User: The target is bacterioferritin, a bacterial iron-storage protein: MGSVNEKVYKMLCEVYTAEIGAIGIYMDQHTKCEDLGLNKLAEMLKKDAIDEMKHAEMLAGRILFLGEIVKNQKHALPEEKQFDIVKMLKLNRDIEVEAIARLNEGITICFNEKDHGSRMLLEEILKSEEEHLSNLQTMVNNIEKYGDQYIVLHLM

The starting minibinder is: RRILFDFDDETFDKLYNFFKKFMDDDDPSFFSDSDDSGYSAEEIRHYPKRVYDELEEQREERK

Predicted starting complex, target first:
């Protein structure tokens, strides 16, 4: 327990904090989409939010397993002034891109510090976030190509 | 063992009130098991409750 690497610990807390931030954003968007009758999009946001909550629980459990206290890093949520489906999807794409970059850096840290238990956990989370990004990029591409037809047919 | 949220007060209050509302209202559109999410109804309740419980603990300590 006294062998917990400070570098790995700090990185795990940073990933945890980002997951908590994403939960708040995605749940707020879920509610907004549901109010607008965008039911399929609301369901996708709900699933993404639950995935992020699961990731947060996994990270907290790992940090506690290592004998440390889970510390949330200082984090501010992005502010959305008005709802726009395309802007929301692009914001979420950017969140996932940043999450993937953070996870890849964290995986490298874990590998170099020989914390392979943490590495494996981050790789599982990475796979989940890559699926989120792939879905978001597909939706952005389809809206840019087909406009409102895509929204009516696939997101409502 | 403890989870410490170091959000600024505005962000913390926003998240806390958001989760509190979800848990208090038992929103059927969110907690339904009819979704194609791959999560059971129990899992859909479990994960938000875990987050809410941690926020609630820290809120009590900030007083």
């Amino acid at each position: 327990m006294g062998s917990v690497n400070e570098k790995v610990y700090k990185m795990l807390c940073e990933v945890y904090t980002a997951e908590i931030g994403a939960i708040g954003i995605y749940m707020d968007q879920h509610t907004k989409c549901e109010d607008l009758g965008l039911n399929k999009l609301a369901e996708m946001l709900k699933k993404d939010a639950i995935d992020e909550m699961k990731h947060a629980e996994m990270l907290a459990g790992r940090i506690l397993f290592l004998g440390e206290i889970v510390k949330n890093q200082k984090h501010a949520l992005p502010e959305e002034k008005q709802f726009d489906i395309v802007k929301m999807l692009k914001l979420n794409r950017d969140i996932e891109v940043e999450a993937i970059a953070r996870l890849n850096e964290g995986i490298t840290i874990c590998f170099n510090e020989k914390d392979h238990g943490s590495r494996m956990l981050l790789e599982e989370i990475l796979k989940s976030e890559e699926e989120h990004l792939s879905n978001l990029q597909t939706m952005v591409n389809n809206i840019e190509k087909y406009g409102d037809q895509y929204i009516v047919l696939h997101l409502m | 063992r403890r989870i410490l949220f170091d959000f600024d007060d505005e962000t913390f209050d926003k998240l806390y009130n958001f989760f509190k509302k979800f848990m208090d209202d038992d929103d059927p559109s969110f907690f339904s098991d009819s979704d194609d999410s791959g999560y059971s109804a129990e899992e859909i309740r479990h994960y938000p409750k875990r987050v809410y419980d941690e926020l609630e603990e820290q809120r009590e300590e900030r007083k």

Where do they meet?

Model: Mostly on the target's helices. The binder's two helices and the loop between them cover a hydrophobic patch formed by target I23, M27, I50 and M53, bordered by the charged E34, K46, D51 and E57. The binder's N-terminal strand lies near target K71. All structures here, and every verdict on whether a mutation helps or harms binding, are computed rather than measured.

User: What does R2→K do to the binder?

Model: Predicted affinity is about the same, so the starting design remains the parent, the one that mutations are made on. R2, in the N-terminal loop, only grazes target I69. Lysine keeps the charge and is similarly loose against I69 and V70.

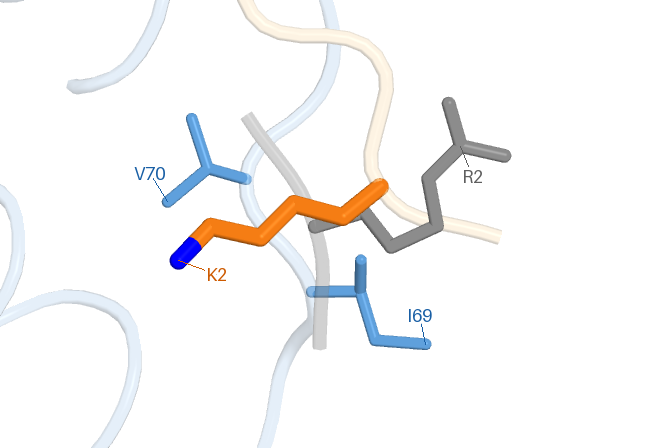
R2→K, with the old side chain in gray, the new one in orange, and target I69 and V70 in blue. Each close-up shows one of several predicted models, with close polar atoms joined by dashes; only those that persist from model to model count as bonds in the text.

User: And F30→R, in the loop between the helices?

Model: That design ranks worse. F30 rests against target M27, H30, K46 and I50, with a backbone hydrogen bond to K46. The arginine's placement is uncertain, but a positive charge probably suits this partly hydrophobic spot beside a lysine poorly.

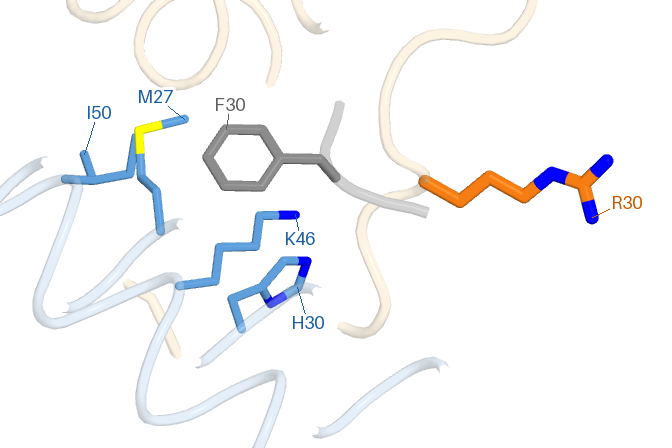
F30→R, with target M27, H30, K46 and I50.

User: What about F19→H, in the first helix?

Model: It is expected to reduce affinity. F19 sits among target I23, M27 and M53, all nonpolar. Histidine cannot be placed reliably, though its smaller, more polar ring is plausibly a poorer match for them.

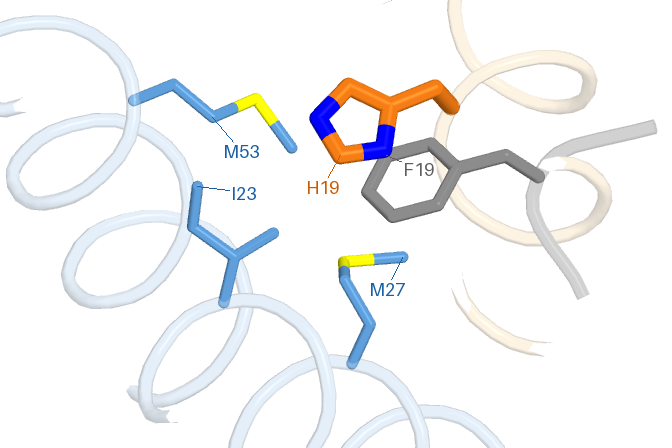
F19→H, with target I23, M27 and M53.

User: How does Y39→M fare?

Model: Predicted affinity is far lower. This loop tyrosine lies against target I50 and D51 and hydrogen bonds to D51. The new pose is unresolved, but methionine has neither ring nor hydroxyl, which may account for the loss.

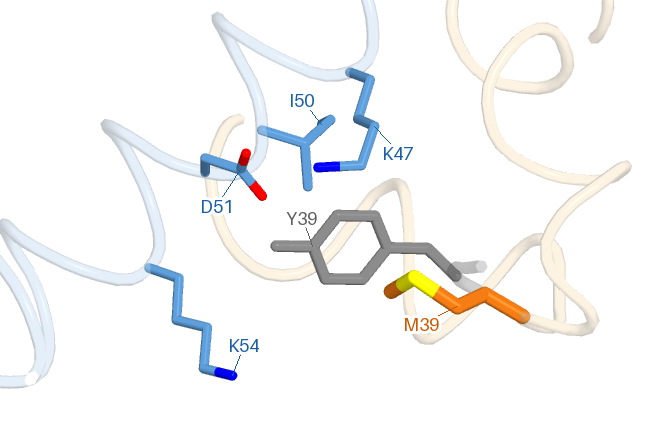
Y39→M overlaid on the parent's pose, with target K47, I50, D51 and K54.

User: And H46→A, in the second helix?

Model: The design ranks far worse. Binder H46 leans on target E57 and hydrogen bonds to it. No dependable pose emerges for the mutant, but a methyl side chain cannot make that bond, a likely cost.

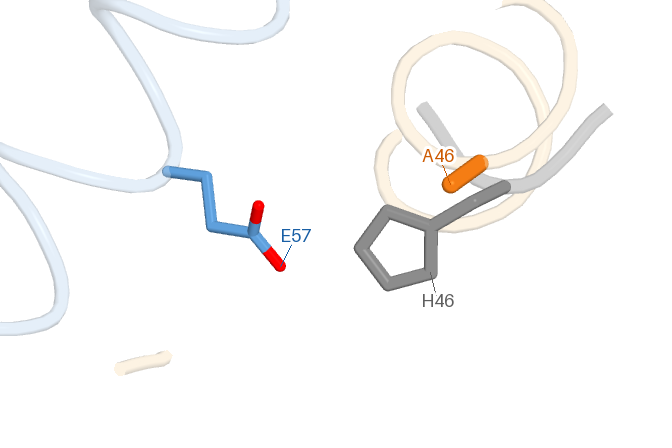
H46→A, with target E57.

User: What happens with R1→H?

Model: The ranking hardly moves, and the parent stays. The terminal arginine only brushes target L64 and E68, and histidine just brushes L64, so there seems to be little at stake.

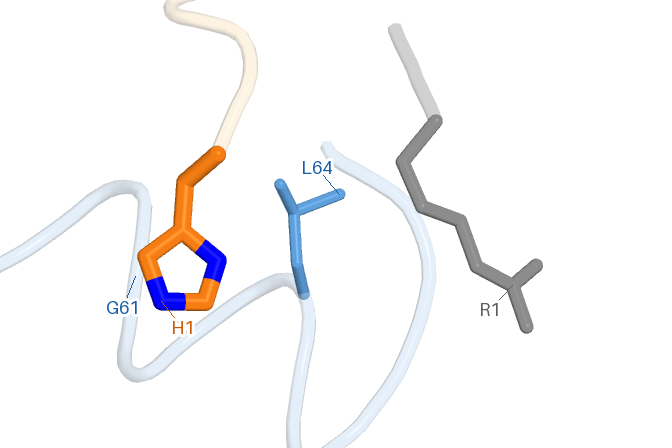
R1→H, with target G61 and L64.

User: What about Y39→R?

Model: This is expected to be a far weaker binder. Arginine could in principle pair with target D51, but there is no trustworthy pose to show it. As with methionine, a flexible chain apparently cannot replace a ring that covers I50 while presenting a hydroxyl to D51.

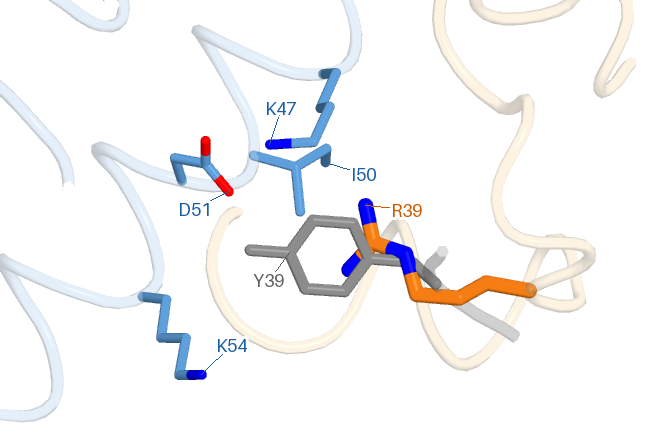
Y39→R, with target K47, I50, D51 and K54.

User: And S29→F, in the long loop?

Model: It ranks far worse. S29 hydrogen bonds to target E34. Where the phenylalanine goes is unclear, but it cannot offer that side-chain bond, and its bulk may crowd the loop.

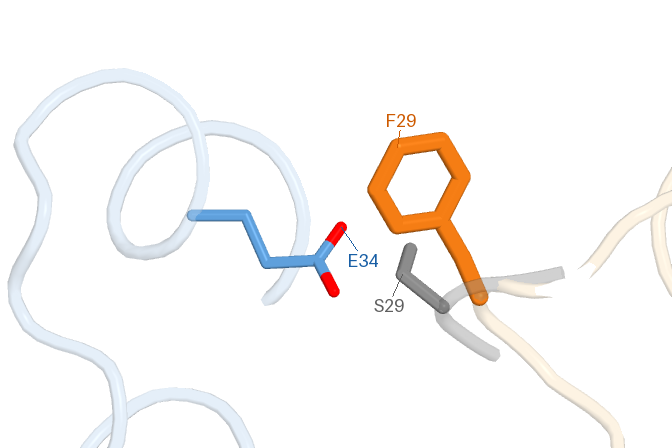
S29→F, with target E34.

User: What does Y39→F do?

Model: Predicted affinity is again far lower, and the pose is uncertain. Phenylalanine keeps the ring that meets target I50 and removes only the hydroxyl. Together with methionine and arginine, this suggests that tyrosine's precisely positioned hydrogen bond to D51 matters.

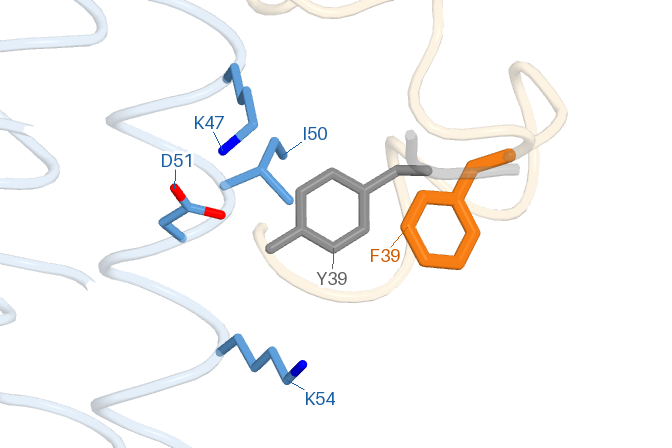
Y39→F, with target K47, I50, D51 and K54.

User: How about F7→R, just after the strand?

Model: It is expected to leave affinity roughly unchanged and is not kept. F7 contacts target I20, N72 and H75, whereas arginine only skims Q73, K74 and H75. The ring's packing apparently contributes little here.

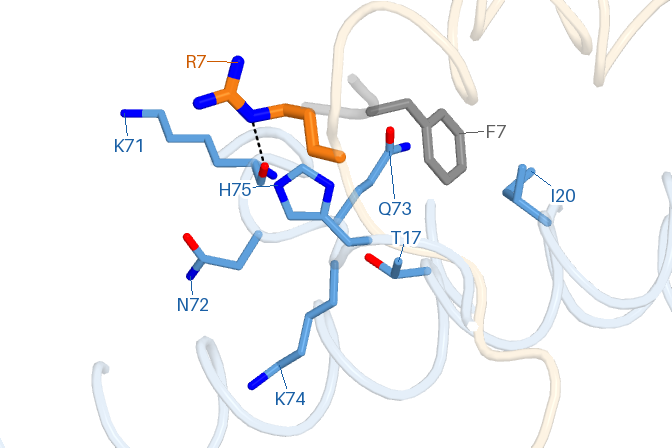
F7→R, with target I20, N72, Q73, K74 and H75.

User: And Y47→F, in the second helix?

Model: That ranks worse. Y47 lies across target I50, M53, K54 and E57, and the mutant has no reliable placement. The tyrosine shows no hydrogen bond, so its contacts do not explain why the hydroxyl matters.

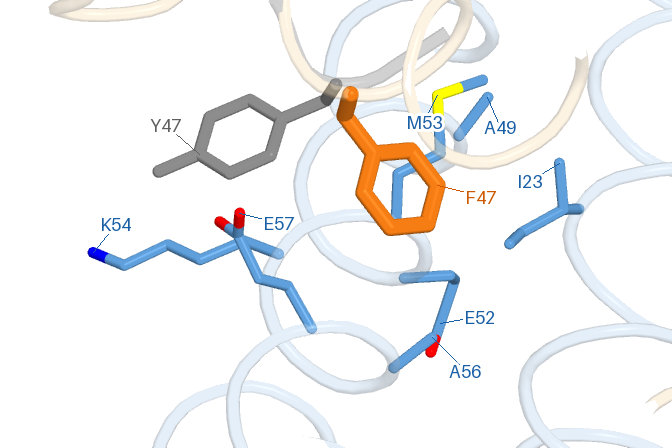
Y47→F, with target I23, M53, K54 and E57.

User: What about H46→N?

Model: Predicted affinity is lower, though the drop is smaller than with alanine. Asparagine can donate a hydrogen bond, so it might partly replace histidine at target E57, with less reach and packing surface. The pose is too uncertain to confirm this.

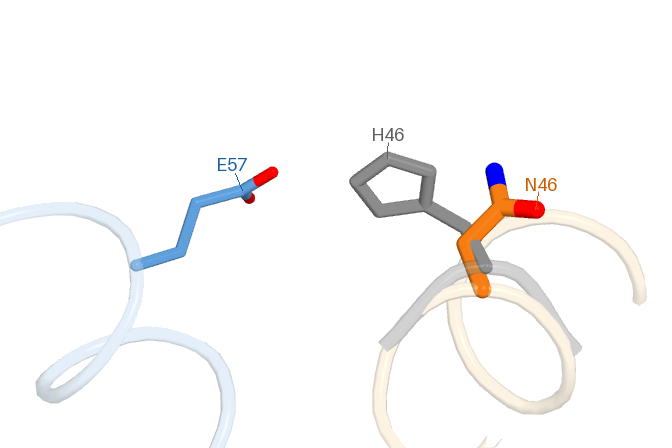
H46→N, with target E57.

User: And P48→K?

Model: It is expected to be a weaker binder. P48, in the second helix, nestles against target I50 and M53. Lysine's position is unsettled, but a long, charged chain probably fits that nonpolar surface less well than a compact ring.

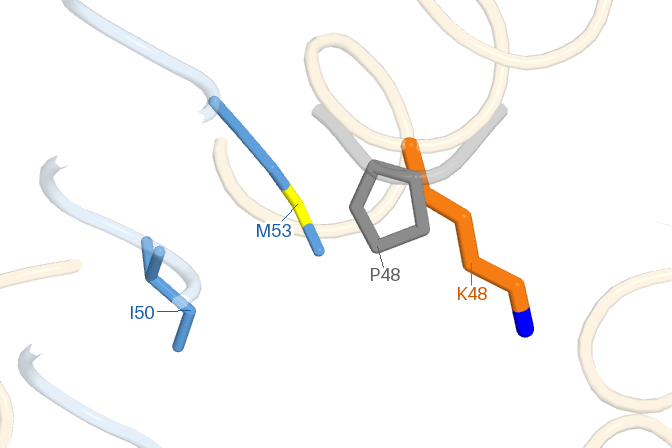
P48→K, with target I50 and M53.

User: What does L4→Q do, in the strand?

Model: The design ranks far better and becomes the parent. L4 rests on target K71, while Q4 contacts I69 and forms backbone-to-backbone hydrogen bonds with V70 and N72, pairing the binder's strand with the target's.

Elsewhere, binder D6 meets target K74 and binder F18 meets G24, although binder E10 approaches the like-charged E79. Binder F5 and F7 leave target I20, and binder F19 leaves M27. The strand pairing plausibly outweighs these costs, but since it uses the backbone, why the side-chain swap promotes it is unclear.

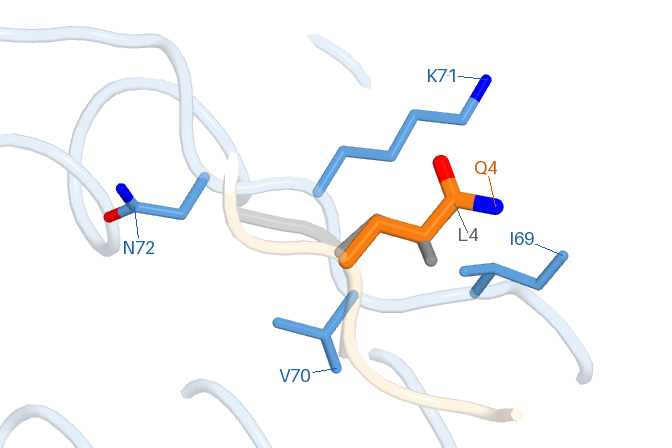
L4→Q, with target I69, V70, K71 and N72.

User: How does Y47→F fare on this parent?

Model: Predicted affinity is far lower. Y47 now lies against target M53 and K54, and the phenylalanine design again cannot be positioned with confidence. The hydroxyl is favored in both parents, for reasons the contacts do not reveal.

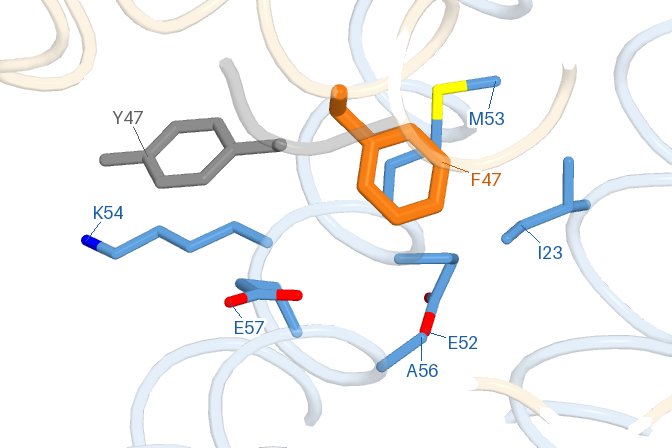
Y47→F overlaid on the parent's pose, with target I23, M53, K54 and E57.

User: And Q4→V?

Model: It ranks about level, so Q4 stays. Valine gives up the contact with target I69 but retains the backbone bonds to V70 and N72. The earlier gain therefore seems to rest on strand pairing, which both residues allow, rather than on glutamine's amide.

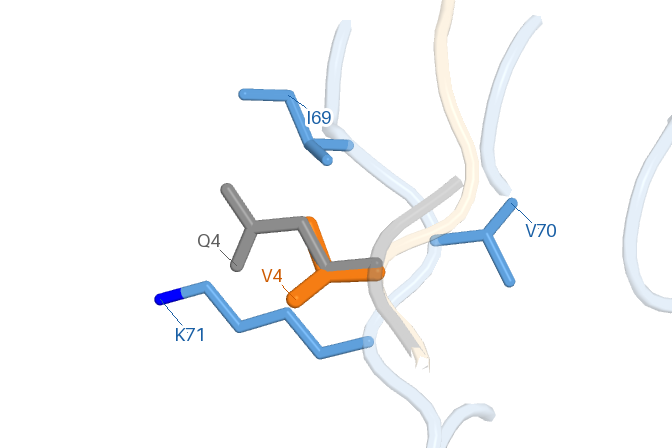
Q4→V, with target I69, V70 and K71.

User: What about F22→Y, in the first helix?

Model: It is expected to reduce affinity. In the parent, F22 sits against target M27, I50 and M53. Tyrosine instead hydrogen bonds to E34, and the binder shifts. Its F5 and F7 regain target I20 and its D6 makes a backbone bond with H75, but its R2 loses a backbone bond to V70, while I3 and Q4 come off target V70 and I69. The hydroxyl may draw the ring away from the hydrophobic patch, disturbing the strand too.

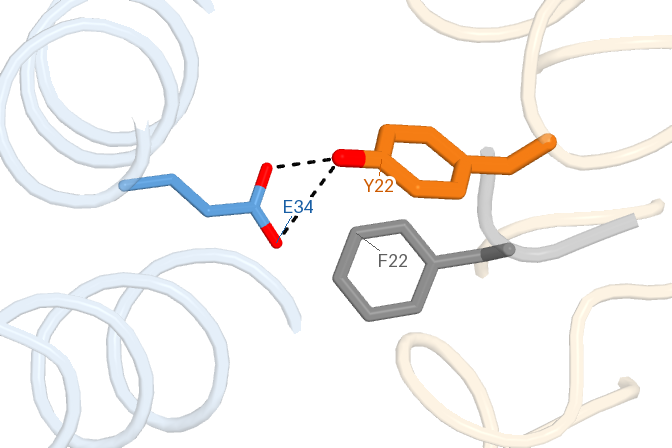
F22→Y, with the old binder overlaid on the new pose and target E34 drawn.

User: And F18→V, in the same helix?

Model: Predicted affinity is higher, and this design becomes the parent. F18 spans target G24, M27 and D28, whereas valine touches just M27. Binder Q4 loses target I69, but binder D6 gains a backbone bond with K74, K14 a salt bridge with target E79, and L15 a contact with target I20. A smaller side chain may let the helix and strand settle more favorably.

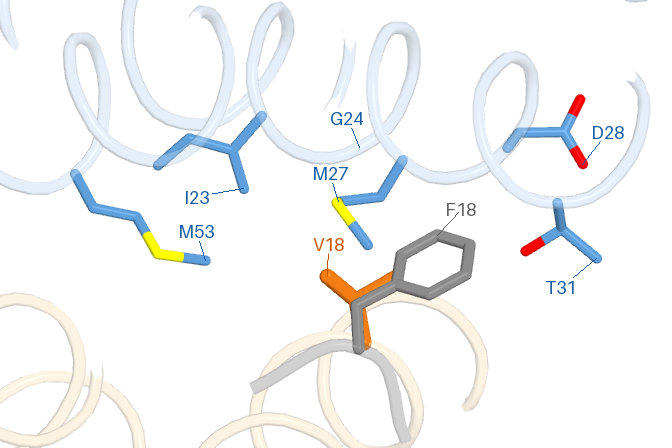
F18→V, with target I23, G24, M27, D28, T31 and M53.

User: Which design is best overall?

Model: The one carrying L4→Q + F18→V, which ranks far better than the start and has a confidently predicted interface. Its sequence is: RRIQFDFDDETFDKLYNVFKKFMDDDDPSFFSDSDDSGYSAEEIRHYPKRVYDELEEQREERK

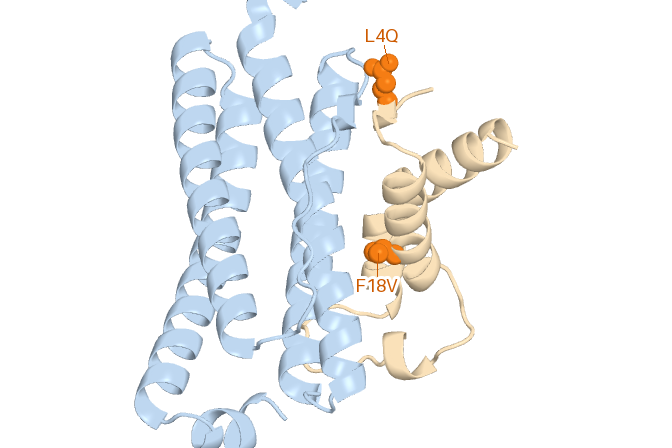
The final complex, with the target in pale blue, the binder in pale orange, and the side chains from L4→Q + F18→V as orange spheres.

User: So what does this target want from a binder?

Model: The predictions favor a strand whose backbone pairs with target V70, N72 and K74, with glutamine or valine rather than leucine at binder position 4. Over target I23, M27, I50 and M53, they favor the binder's nonpolar F19, F22, F30 and P48, with valine rather than bulky phenylalanine at 18. Tyrosine is preferred at 39, where it hydrogen bonds to target D51, and at 47, against M53 and K54.

Around the rim, binder K14, D35 and R50 form modelled salt bridges with target E79, K46 and E57, though no mutation tests them. Binder S29 and H46 are favored as hydrogen-bonding residues in the starting design, but are not among the final design's main contacts. Positions 1, 2 and 7 each tolerate the one substitution tried.

The predictions argue against adding charge or polarity over the hydrophobic patch, removing the hydroxyl from Y39 or Y47, shrinking H46, or putting a large nonpolar ring at 29.